# Side-chain changes in a minibinder against the Obg domain

The target is the Obg domain of the GTPase Obg from Clostridium novyi.

Target sequence: MFIDTAKILVKSGNGGNGCISFRREKYVAMGGPNGGDGGNGGSVILVADRNLTTLLDFTYRRKYVADNGEDGGNSKCFGKKGEDLYIKVPIGTVVKDVETGKTMVDLAKEGDSYIVARGGKGGKGNYHFATPTRQAPNFAEPGMPGEERMINLEIKLL

Starting binder sequence: MLSPAAIEEFERRFDALSDAEAQLRALRELIERWLREHGPVAERAAERLLEAIKEVPGLDDPEVRVQLKIFVLDYIGRAIDFARQ

Backbone model:
Amino acid sequence: MFIDTAKILVKSGNGGNGCISFRREKYVAMGGPNGGDGGNGGSVILVADRNLTTLLDFTYRRKYVADNGEDGGNSKCFGKKGEDLYIKVPIGTVVKDVETGKTMVDLAKEGDSYIVARGGKGGKGNYHFATPTRQAPNFAEPGMPGEERMINLEIKLL
Amino acid sequence: MLSPAAIEEFERRFDALSDAEAQLRALRELIERWLREHGPVAERAAERLLEAIKEVPGLDDPEVRVQLKIFVLDYIGRAIDFARQ
């Protein structure tokens, strides 16, 4: 069955939160800050693949969500990056932003790729806010939200 | 739109205040202005930021308030840059 248009929701992952943590040192009541960064969220990426000739699969699955980044941990333990989500489309697929109506990309060649939703940045852990004055900050950045958009996929006729 | 000039004006206002409550109010007002002016991505990021700063300890220390200002401006700046890409 040939399907030449589809509309899908894509949502990238949020960044993970930065960690609030302090070094535990022998015989010291309060060590310096060592909370690690959150990981970046995963992006949603379209890839042109010559083995696909239809958008039929997008009639069965219409929501694509990449993984969030993991929160940071103690001892400068940085959160793991969320996995990117790759979506294969036929060569010659034109991608449009439904909200704006504008063409985002034309995936004309095998292996062409485009990020349709960027993962959010991981938040900075309190490790980044150490000061020379020994003030130990008790806060860390939240992760930044990812993007969410509705996209239209159209196979360009030759 | 939250311009570099608006951020610079905010910093002058913040640094001129010595009262903790006034400084925190100015900071919240900046975040709320950013929320109003920068669309849906800013809206979600601003909500996360407001929640994160809601219960920060040690705000009776002016150095902590200065660090919180720097943290907030860095976060807003990175969110604006992300939105432009």
């Amino acid at each position: 069955m040939f399907i030449d248009t589809a509309k899908i929701l894509v949502k990238s992952g949020n960044g993970g939160n930065g960690c609030i943590s302090f070094r535990r040192e022998k015989y010291v009541a309060m060590g310096g800050p060592n909370g690690g960064d959150g990981g970046n969220g995963g992006s949603v990426i379209l890839v042109a693949d010559r083995n696909l000739t239809t958008l039929l699969d997008f009639t069965y699955r219409r929501k694509y969500v990449a993984d969030n980044g993991e929160d940071g941990g103690n001892s400068k333990c940085f959160g793991k990056k969320g996995e990117d989500l790759y979506i294969k489309v036929p060569i010659g697929t034109v991608v449009k932003d439904v909200e704006t109506g504008k063409t985002m990309v034309d995936l004309a060649k095998e292996g062409d790729s485009y990020i349709v939703a960027r993962g959010g940045k991981g938040g900075k852990g309190n490790y980044h806010f150490a000061t020379p004055t020994r003030q130990a900050p008790n806060f860390a950045e939240p992760g930044m939200p990812g993007e969410e958009r509705m996209i239209n996929l159209e196979i360009k006729l030759l | 739109m939250l311009s570099p000039a608006a951020i610079e004006e905010f910093e002058r206002r913040f640094d001129a205040l010595s009262d903790a409550e006034a400084q925190l109010r100015a900071l919240r007002e900046l975040i709320e202005r950013w929320l109003r002016e920068h669309g849906p991505v800013a809206e979600r990021a601003a909500e996360r930021l407001l929640e994160a700063i809601k219960e920060v300890p040690g705000l009776d220390d002016p150095e902590v308030r200065v660090q919180l200002k720097i943290f907030v401006l860095d976060y807003i700046g990175r969110a604006i840059d992300f939105a432009r890409q």

All structures and binding outcomes described here are computed predictions, and none has been tested by experiment.

## Design 1: Q67A and D74R

Once Q67A and D74R are made in the starting binder, the predicted interaction is undermined, so the starting sequence remains the template, the best design so far. Both changes lie in helix 4, where Gln67 only grazes the target and Asp74 forms a salt bridge with target Lys124. Arginine could repel that lysine, but the variant has no reliable placement from which to judge either change.

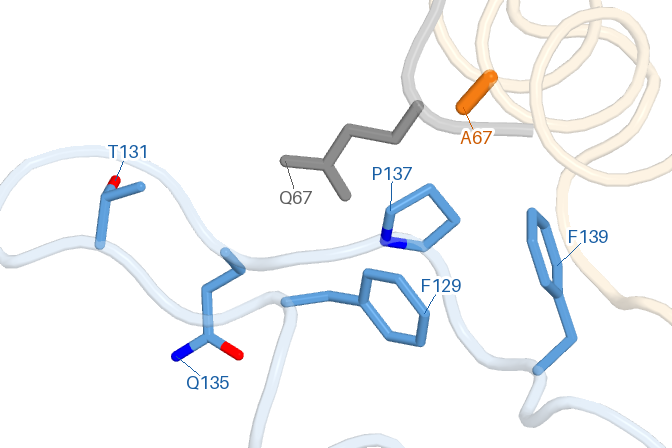
The Q67A site, with the old side chain in gray, the new one in orange and target residues, including Phe129, Pro137 and Phe139, in blue. In every panel, a dashed line is a polar contact in that particular model; only those that persist from model to model count as bonds in the text.

## Design 2: F71N

The predicted effect of F71N on binding is neutral, and the template is kept. In helix 4, Phe71 lies against target Phe129 and the loop from Phe139 to Pro142. The smaller asparagine reaches only the phenylalanines. Binder Arg48 gains hydrogen bonds, while Asp74 loses its salt bridge. A large ring appears dispensable at position 71, although the new bonds may offset its loss.

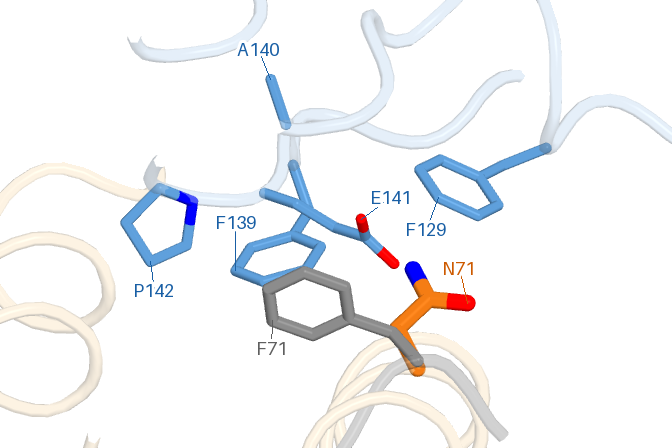
F71N beside target Phe129 and residues Phe139 to Pro142.

## Design 3: V64T and F82N

By the model's reckoning, the variant with V64T and F82N binds about as well as the template, which stays in place. Near the end of helix 4, Phe82 rests on target Arg118, Gly119 and Glu147. Asparagine instead hydrogen-bonds to the target backbone at Lys121 and Pro145, suggesting an even trade of packing for polar contacts. Binder Thr64 only brushes target Arg134, where valine had no steady partner.

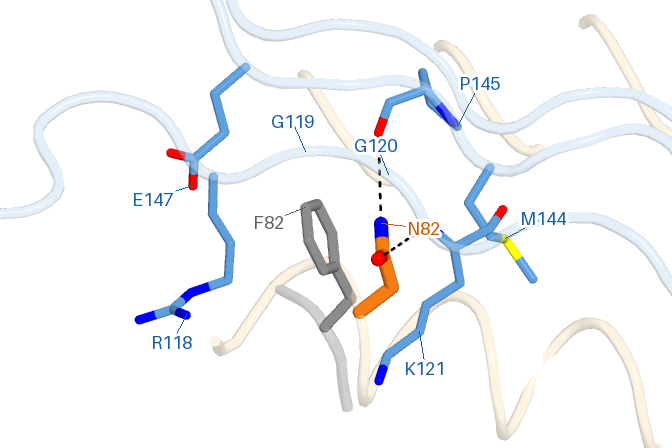
F82N among target residues including Arg118, Lys121, Met144 and Pro145.

## Design 4: L50K and F71I

With L50K and F71I in place, the predicted interaction is greatly strengthened, and this design becomes the template. Ile71 keeps the contacts with target Phe129 and Phe139 but gives up those from Ala140 to Pro142. Ala52 and Ile53 in binder helix 3 now also reach target Phe139.

A compact hydrophobic side chain may let both helices close around that ring, with nonpolar packing that asparagine offers less well. Binder position 50 makes no steady target contact as leucine or lysine, but the changes arrive together and neither can take the credit alone.

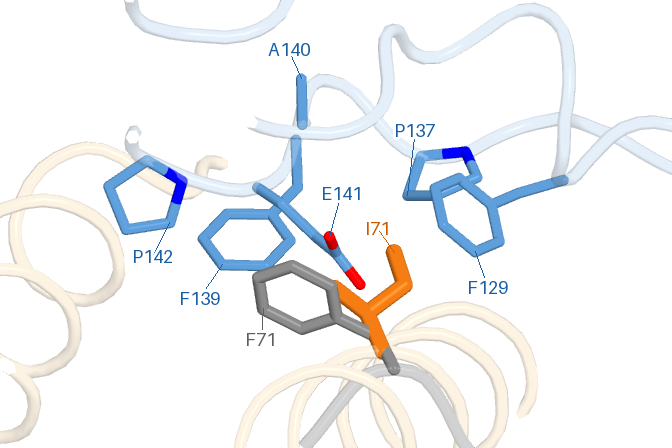
F71I with target residues including Phe129, Phe139 and Pro142.

## Design 5: A52Q and K54R

The pairing of A52Q and K54R is unfavorable for predicted binding and is dropped. In helix 3, Gln52 touches target Phe139 and Pro142 as alanine did, while position 54 stays off the interface. Binder Ile53, however, loses target Phe139, and binder Pro57 loses target Asn138. The longer glutamine may hold the helix away from the target loop, though its effect is not isolated.

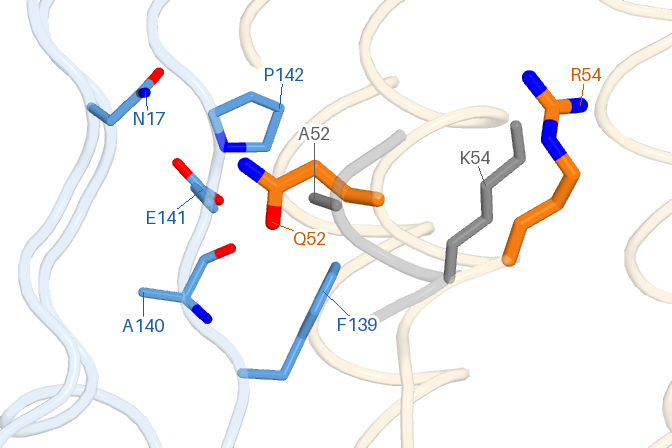
A52Q and K54R, shown with target Asn17 and Phe139 to Pro142.

## Design 6: A45R, Q67E and F82L

The variant carrying A45R, Q67E and F82L is modelled as a far weaker binder than the template and is discarded. In the template, Ala45 meets target Pro145, Gln67 meets target Pro137, and Phe82 covers target Arg118 to Lys121. Arginine may be too bulky for the alanine's site, but no dependable complex emerges, leaving the cause unresolved.

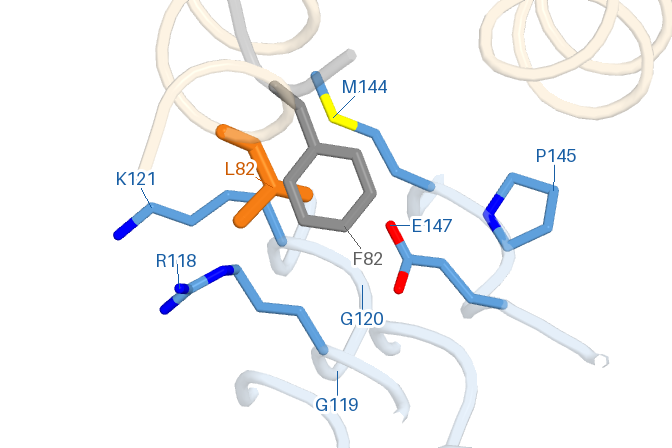
The F82L site with target residues including Arg118, Gly119, Lys121 and Glu147.

## Design 7: D74L, Y75I and R78F

Once D74L, Y75I and R78F are made, the computed interaction is severely undermined, and the template stands. Its Asp74 and Arg78 form salt bridges with target Lys124 and Glu141, respectively. Its Tyr75 lies across target Glu141, Pro142 and Met144 and hydrogen-bonds to the Gly143 backbone. The hydrophobic replacements cannot make these polar bonds, which may be why the variant cannot be placed with confidence.

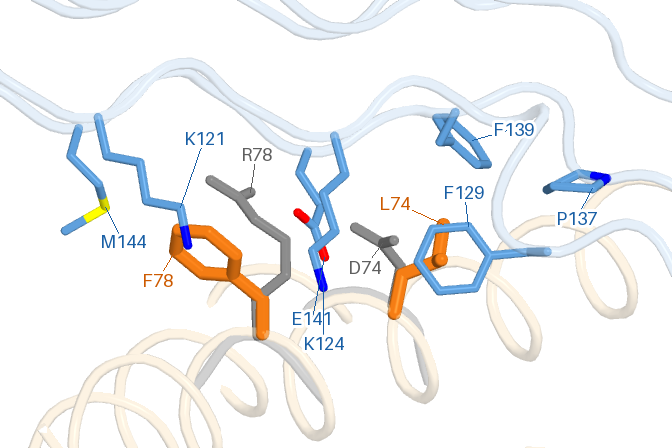
R78F and D74L, with the old binder laid onto the new pose and target residues including Lys124, Glu141 and Met144.

## Design 8: R78W

On its own, R78W is strongly unfavorable for predicted binding and is not retained. Arg78 pairs with target Glu141 and hydrogen-bonds to the backbone of target Gly122. Tryptophan does neither, lying instead against target Gly120, Lys121 and Met144. Binder Ala52 and Ile53 also lose target Phe139, so the bulky ring may disturb the fit well beyond its own site.

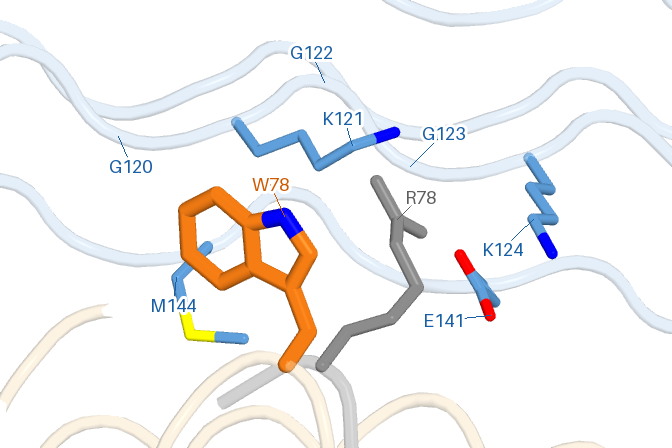
R78W with target Gly120 to Lys124, Glu141 and Met144.

## Design 9: Q85E

The model rates the Q85E variant about level with the template, so the change is not adopted. The binder's terminal residue keeps its backbone hydrogen bond to target Arg118 and adds a salt bridge with it. A charge pair at a chain end, probably mobile and exposed to water, may be worth little.

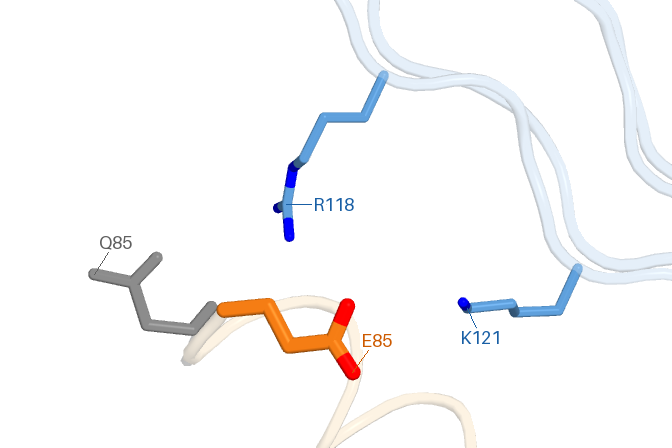
Q85E beside target Arg118 and Lys121.

## Design 10: A45K, F82Y and Q85F

After A45K, F82Y and Q85F are introduced, the predicted interaction is weakened, and the template is unchanged. Lys45 reaches target Met144 as well as Pro145, Tyr82 adds a hydrogen bond to the target Gly119 backbone but loses Glu147, and Phe85 keeps the backbone bond to target Arg118. Meanwhile, binder Ala52 and Ile53 part from target Phe139, a loss that may outweigh the local gains.

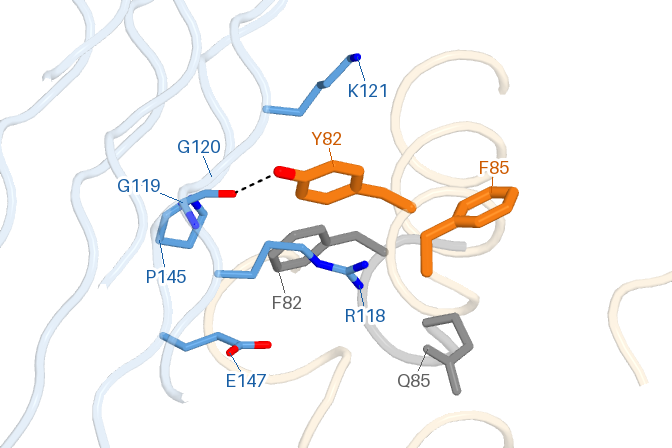
F82Y and Q85F with target Arg118 to Lys121, Pro145 and Glu147.

## Design 11: Q67L and R78Q

The computed effect of Q67L with R78Q is unfavorable for binding, and neither is kept. Leu67 extends the contact at target Pro137 to Arg134 and Ala136, while Gln78 replaces the salt bridge to target Glu141 with a hydrogen bond. Binder Glu63 loses its salt bridge to target Arg134, and binder Ile53 loses target Phe139. The extra hydrophobic contact apparently does not repay these losses.

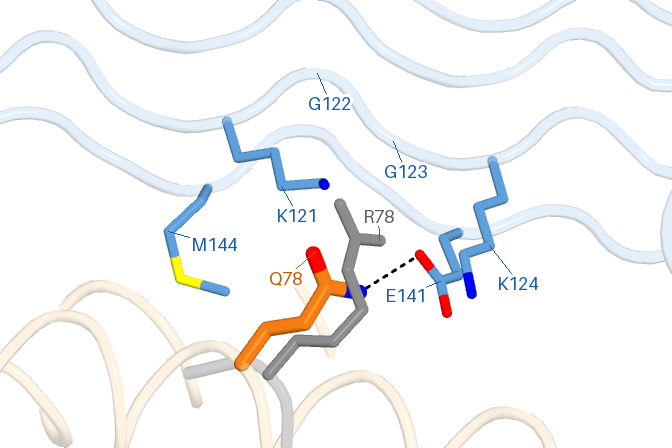
R78Q with target residues including Lys121, Lys124 and Glu141.

## Design 12: E63A and R78Q

By the model's reckoning, the variant with E63A and R78Q is about as good a binder as the template, which is retained. In helix 4, Ala63 gives up the salt bridge to target Arg134, and Gln78 again hydrogen-bonds to target Glu141. Neither salt bridge therefore seems essential. The comparison casts suspicion on Q67L in design 11, and suggests that R78W costs more than a charge.

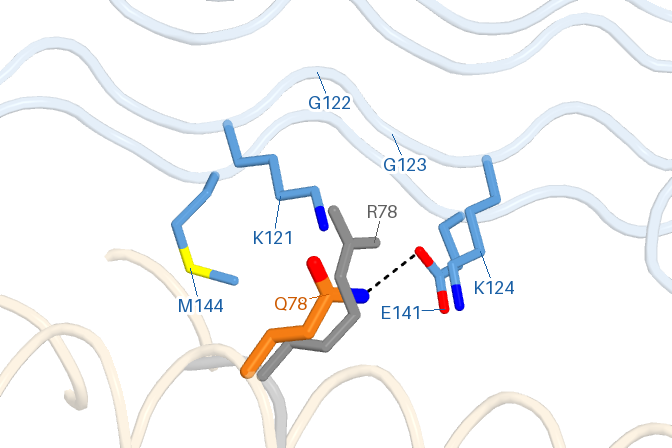
R78Q with target Lys121 to Lys124, Glu141 and Met144.

## Design 13: A45V, Y75A and A83K

Once A45V, Y75A and A83K are made, the predicted interaction is sharply undermined, and the set is rejected. Ala75 lacks the ring and hydroxyl that engage target Glu141 to Met144. Val45 adds bulk where alanine met target Pro145, and Lys83 puts a positive charge where alanine grazed target Arg118. Any of these could contribute, but the modelled complex is too uncertain to distinguish them.

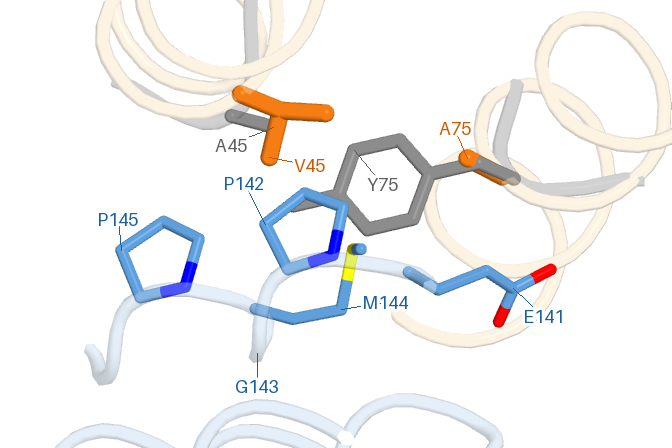
Y75A and A45V with target Glu141 to Pro145.

## Design 14: E63T

The E63T change is predicted to be unfavorable for binding and is left out. Threonine gives up the packing and salt bridge with target Arg134 and only skims target Gln135. Binder Tyr75 and Arg78 also lose their hydrogen bonds to the target backbone. Because alanine is tolerated here alongside R78Q, lost charge is an incomplete explanation, and the β-branched threonine may instead unsettle helix 4.

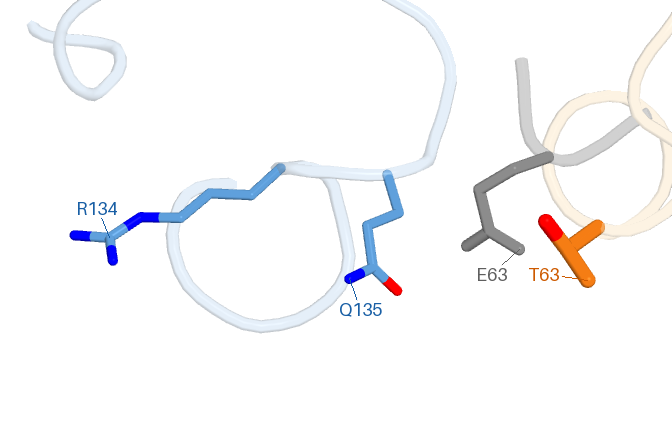
E63T beside target Arg134 and Gln135.

## Design 15: L49D

The L49D variant is modelled as a far weaker binder than the template and is set aside. Leu49 in helix 3 makes only light contact with target Phe139 and Pro142, yet its replacement leaves no trustworthy bound arrangement. A carboxylate is probably costly to bury beside these nonpolar residues, and it may also disturb the binder's own fold.

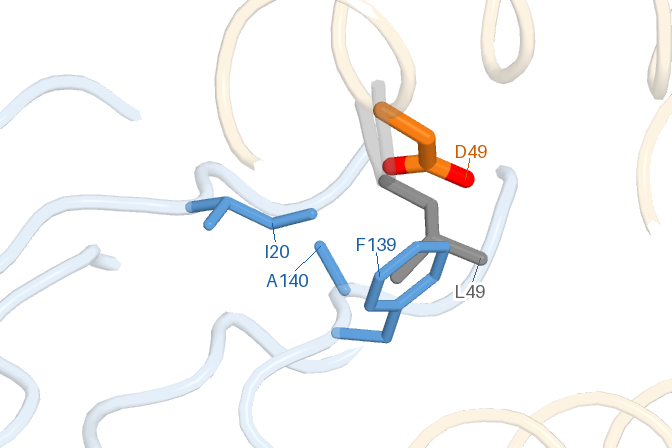
L49D, with the old binder laid onto the new pose and target Ile20, Phe139 and Ala140.

## Design 16: I7R

With I7R in place, the predicted interaction is strengthened, and this design becomes the template. Position 7 in helix 1 has no steady target contact before or after. Elsewhere, binder Val41 gains contact with target Glu147 and binder Leu49 settles against target Pro142. Binder Asp74 loses both its salt bridge to target Lys124 and its proximity to the like-charged Glu141. The benefit seems indirect, and the contacts do not establish its cause.

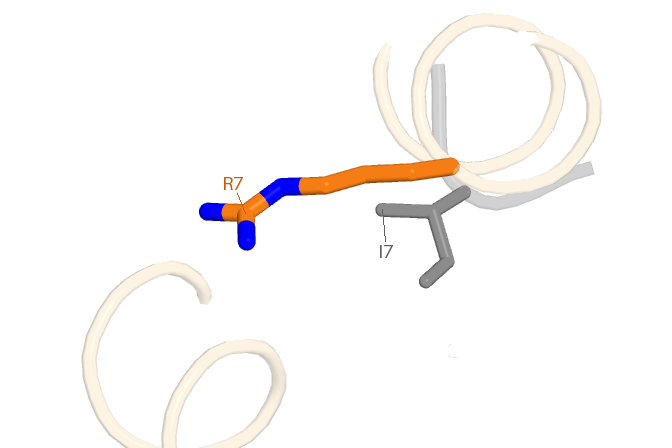
The I7R site, with no target residue near enough to be drawn.

## Design 17: L30V, E43R and I53M

The combination of L30V, E43R and I53M is favorable for predicted binding and is carried forward. Binder positions 30 in helix 2 and 43 in helix 3 remain off the interface. Met53 contacts target Phe139 as isoleucine did, and binder Tyr75 regains a hydrogen bond to the target Gly143 backbone that had lapsed in the template. Flexible methionine may fit the phenyl ring better, but its contribution is not isolated.

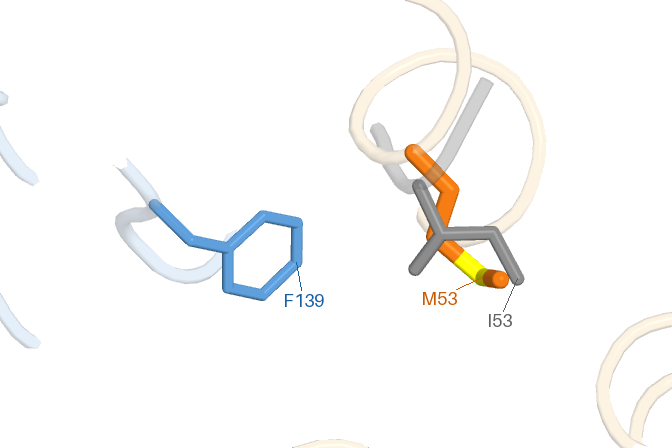
I53M beside target Phe139.

## The resulting binder

Design 17 is the best overall, carrying I7R, L30V, E43R, L50K, I53M and F71I. It is predicted to bind far better than the starting sequence, and its interface is modelled with confidence.

Final binder sequence: MLSPAAREEFERRFDALSDAEAQLRALREVIERWLREHGPVARRAAERLKEAMKEVPGLDDPEVRVQLKIIVLDYIGRAIDFARQ

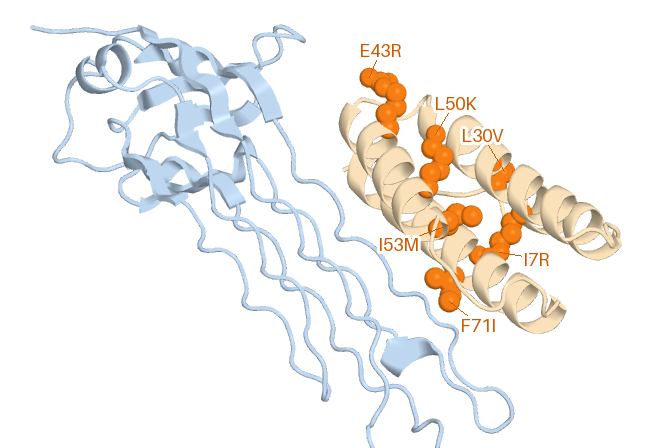
The whole final complex, with the target in pale blue, the binder in pale orange and the side chains that differ from the start as orange spheres.

## What the target wants from a binder

The predictions favor a close, largely nonpolar fit of binder helices 3 and 4 around the target loop from Pro137 to Glu147. Target Phe139 is central, surrounded by binder Ala52, Met53, Val56, Leu68 and Ile71. The favored pattern is a small residue at 52 with aliphatic side chains or methionine at 49, 53 and 71. Several designs with weaker predicted binding add contacts elsewhere while loosening this cluster.

Further along, the best design keeps Ala45 against target Pro145, with Arg44, Arg48 and the aromatic Tyr75 hydrogen-bonding to the target backbone. Every design that replaces Ala45 or Tyr75 fares worse, though always with other changes present. Binder position 78 appears to need a polar partner for target Glu141, either arginine or, in one combination, glutamine. Position 82 seems more permissive, keeping phenylalanine but accepting asparagine alongside V64T.

The predictions argue against aspartate at binder position 49, tryptophan at 78 and threonine at 63, and against making 74, 75 and 78 all hydrophobic. An extra salt bridge at the binder's terminus brings no clear gain. Positions away from the target also deserve attention, since every predicted improvement includes a change at such a site.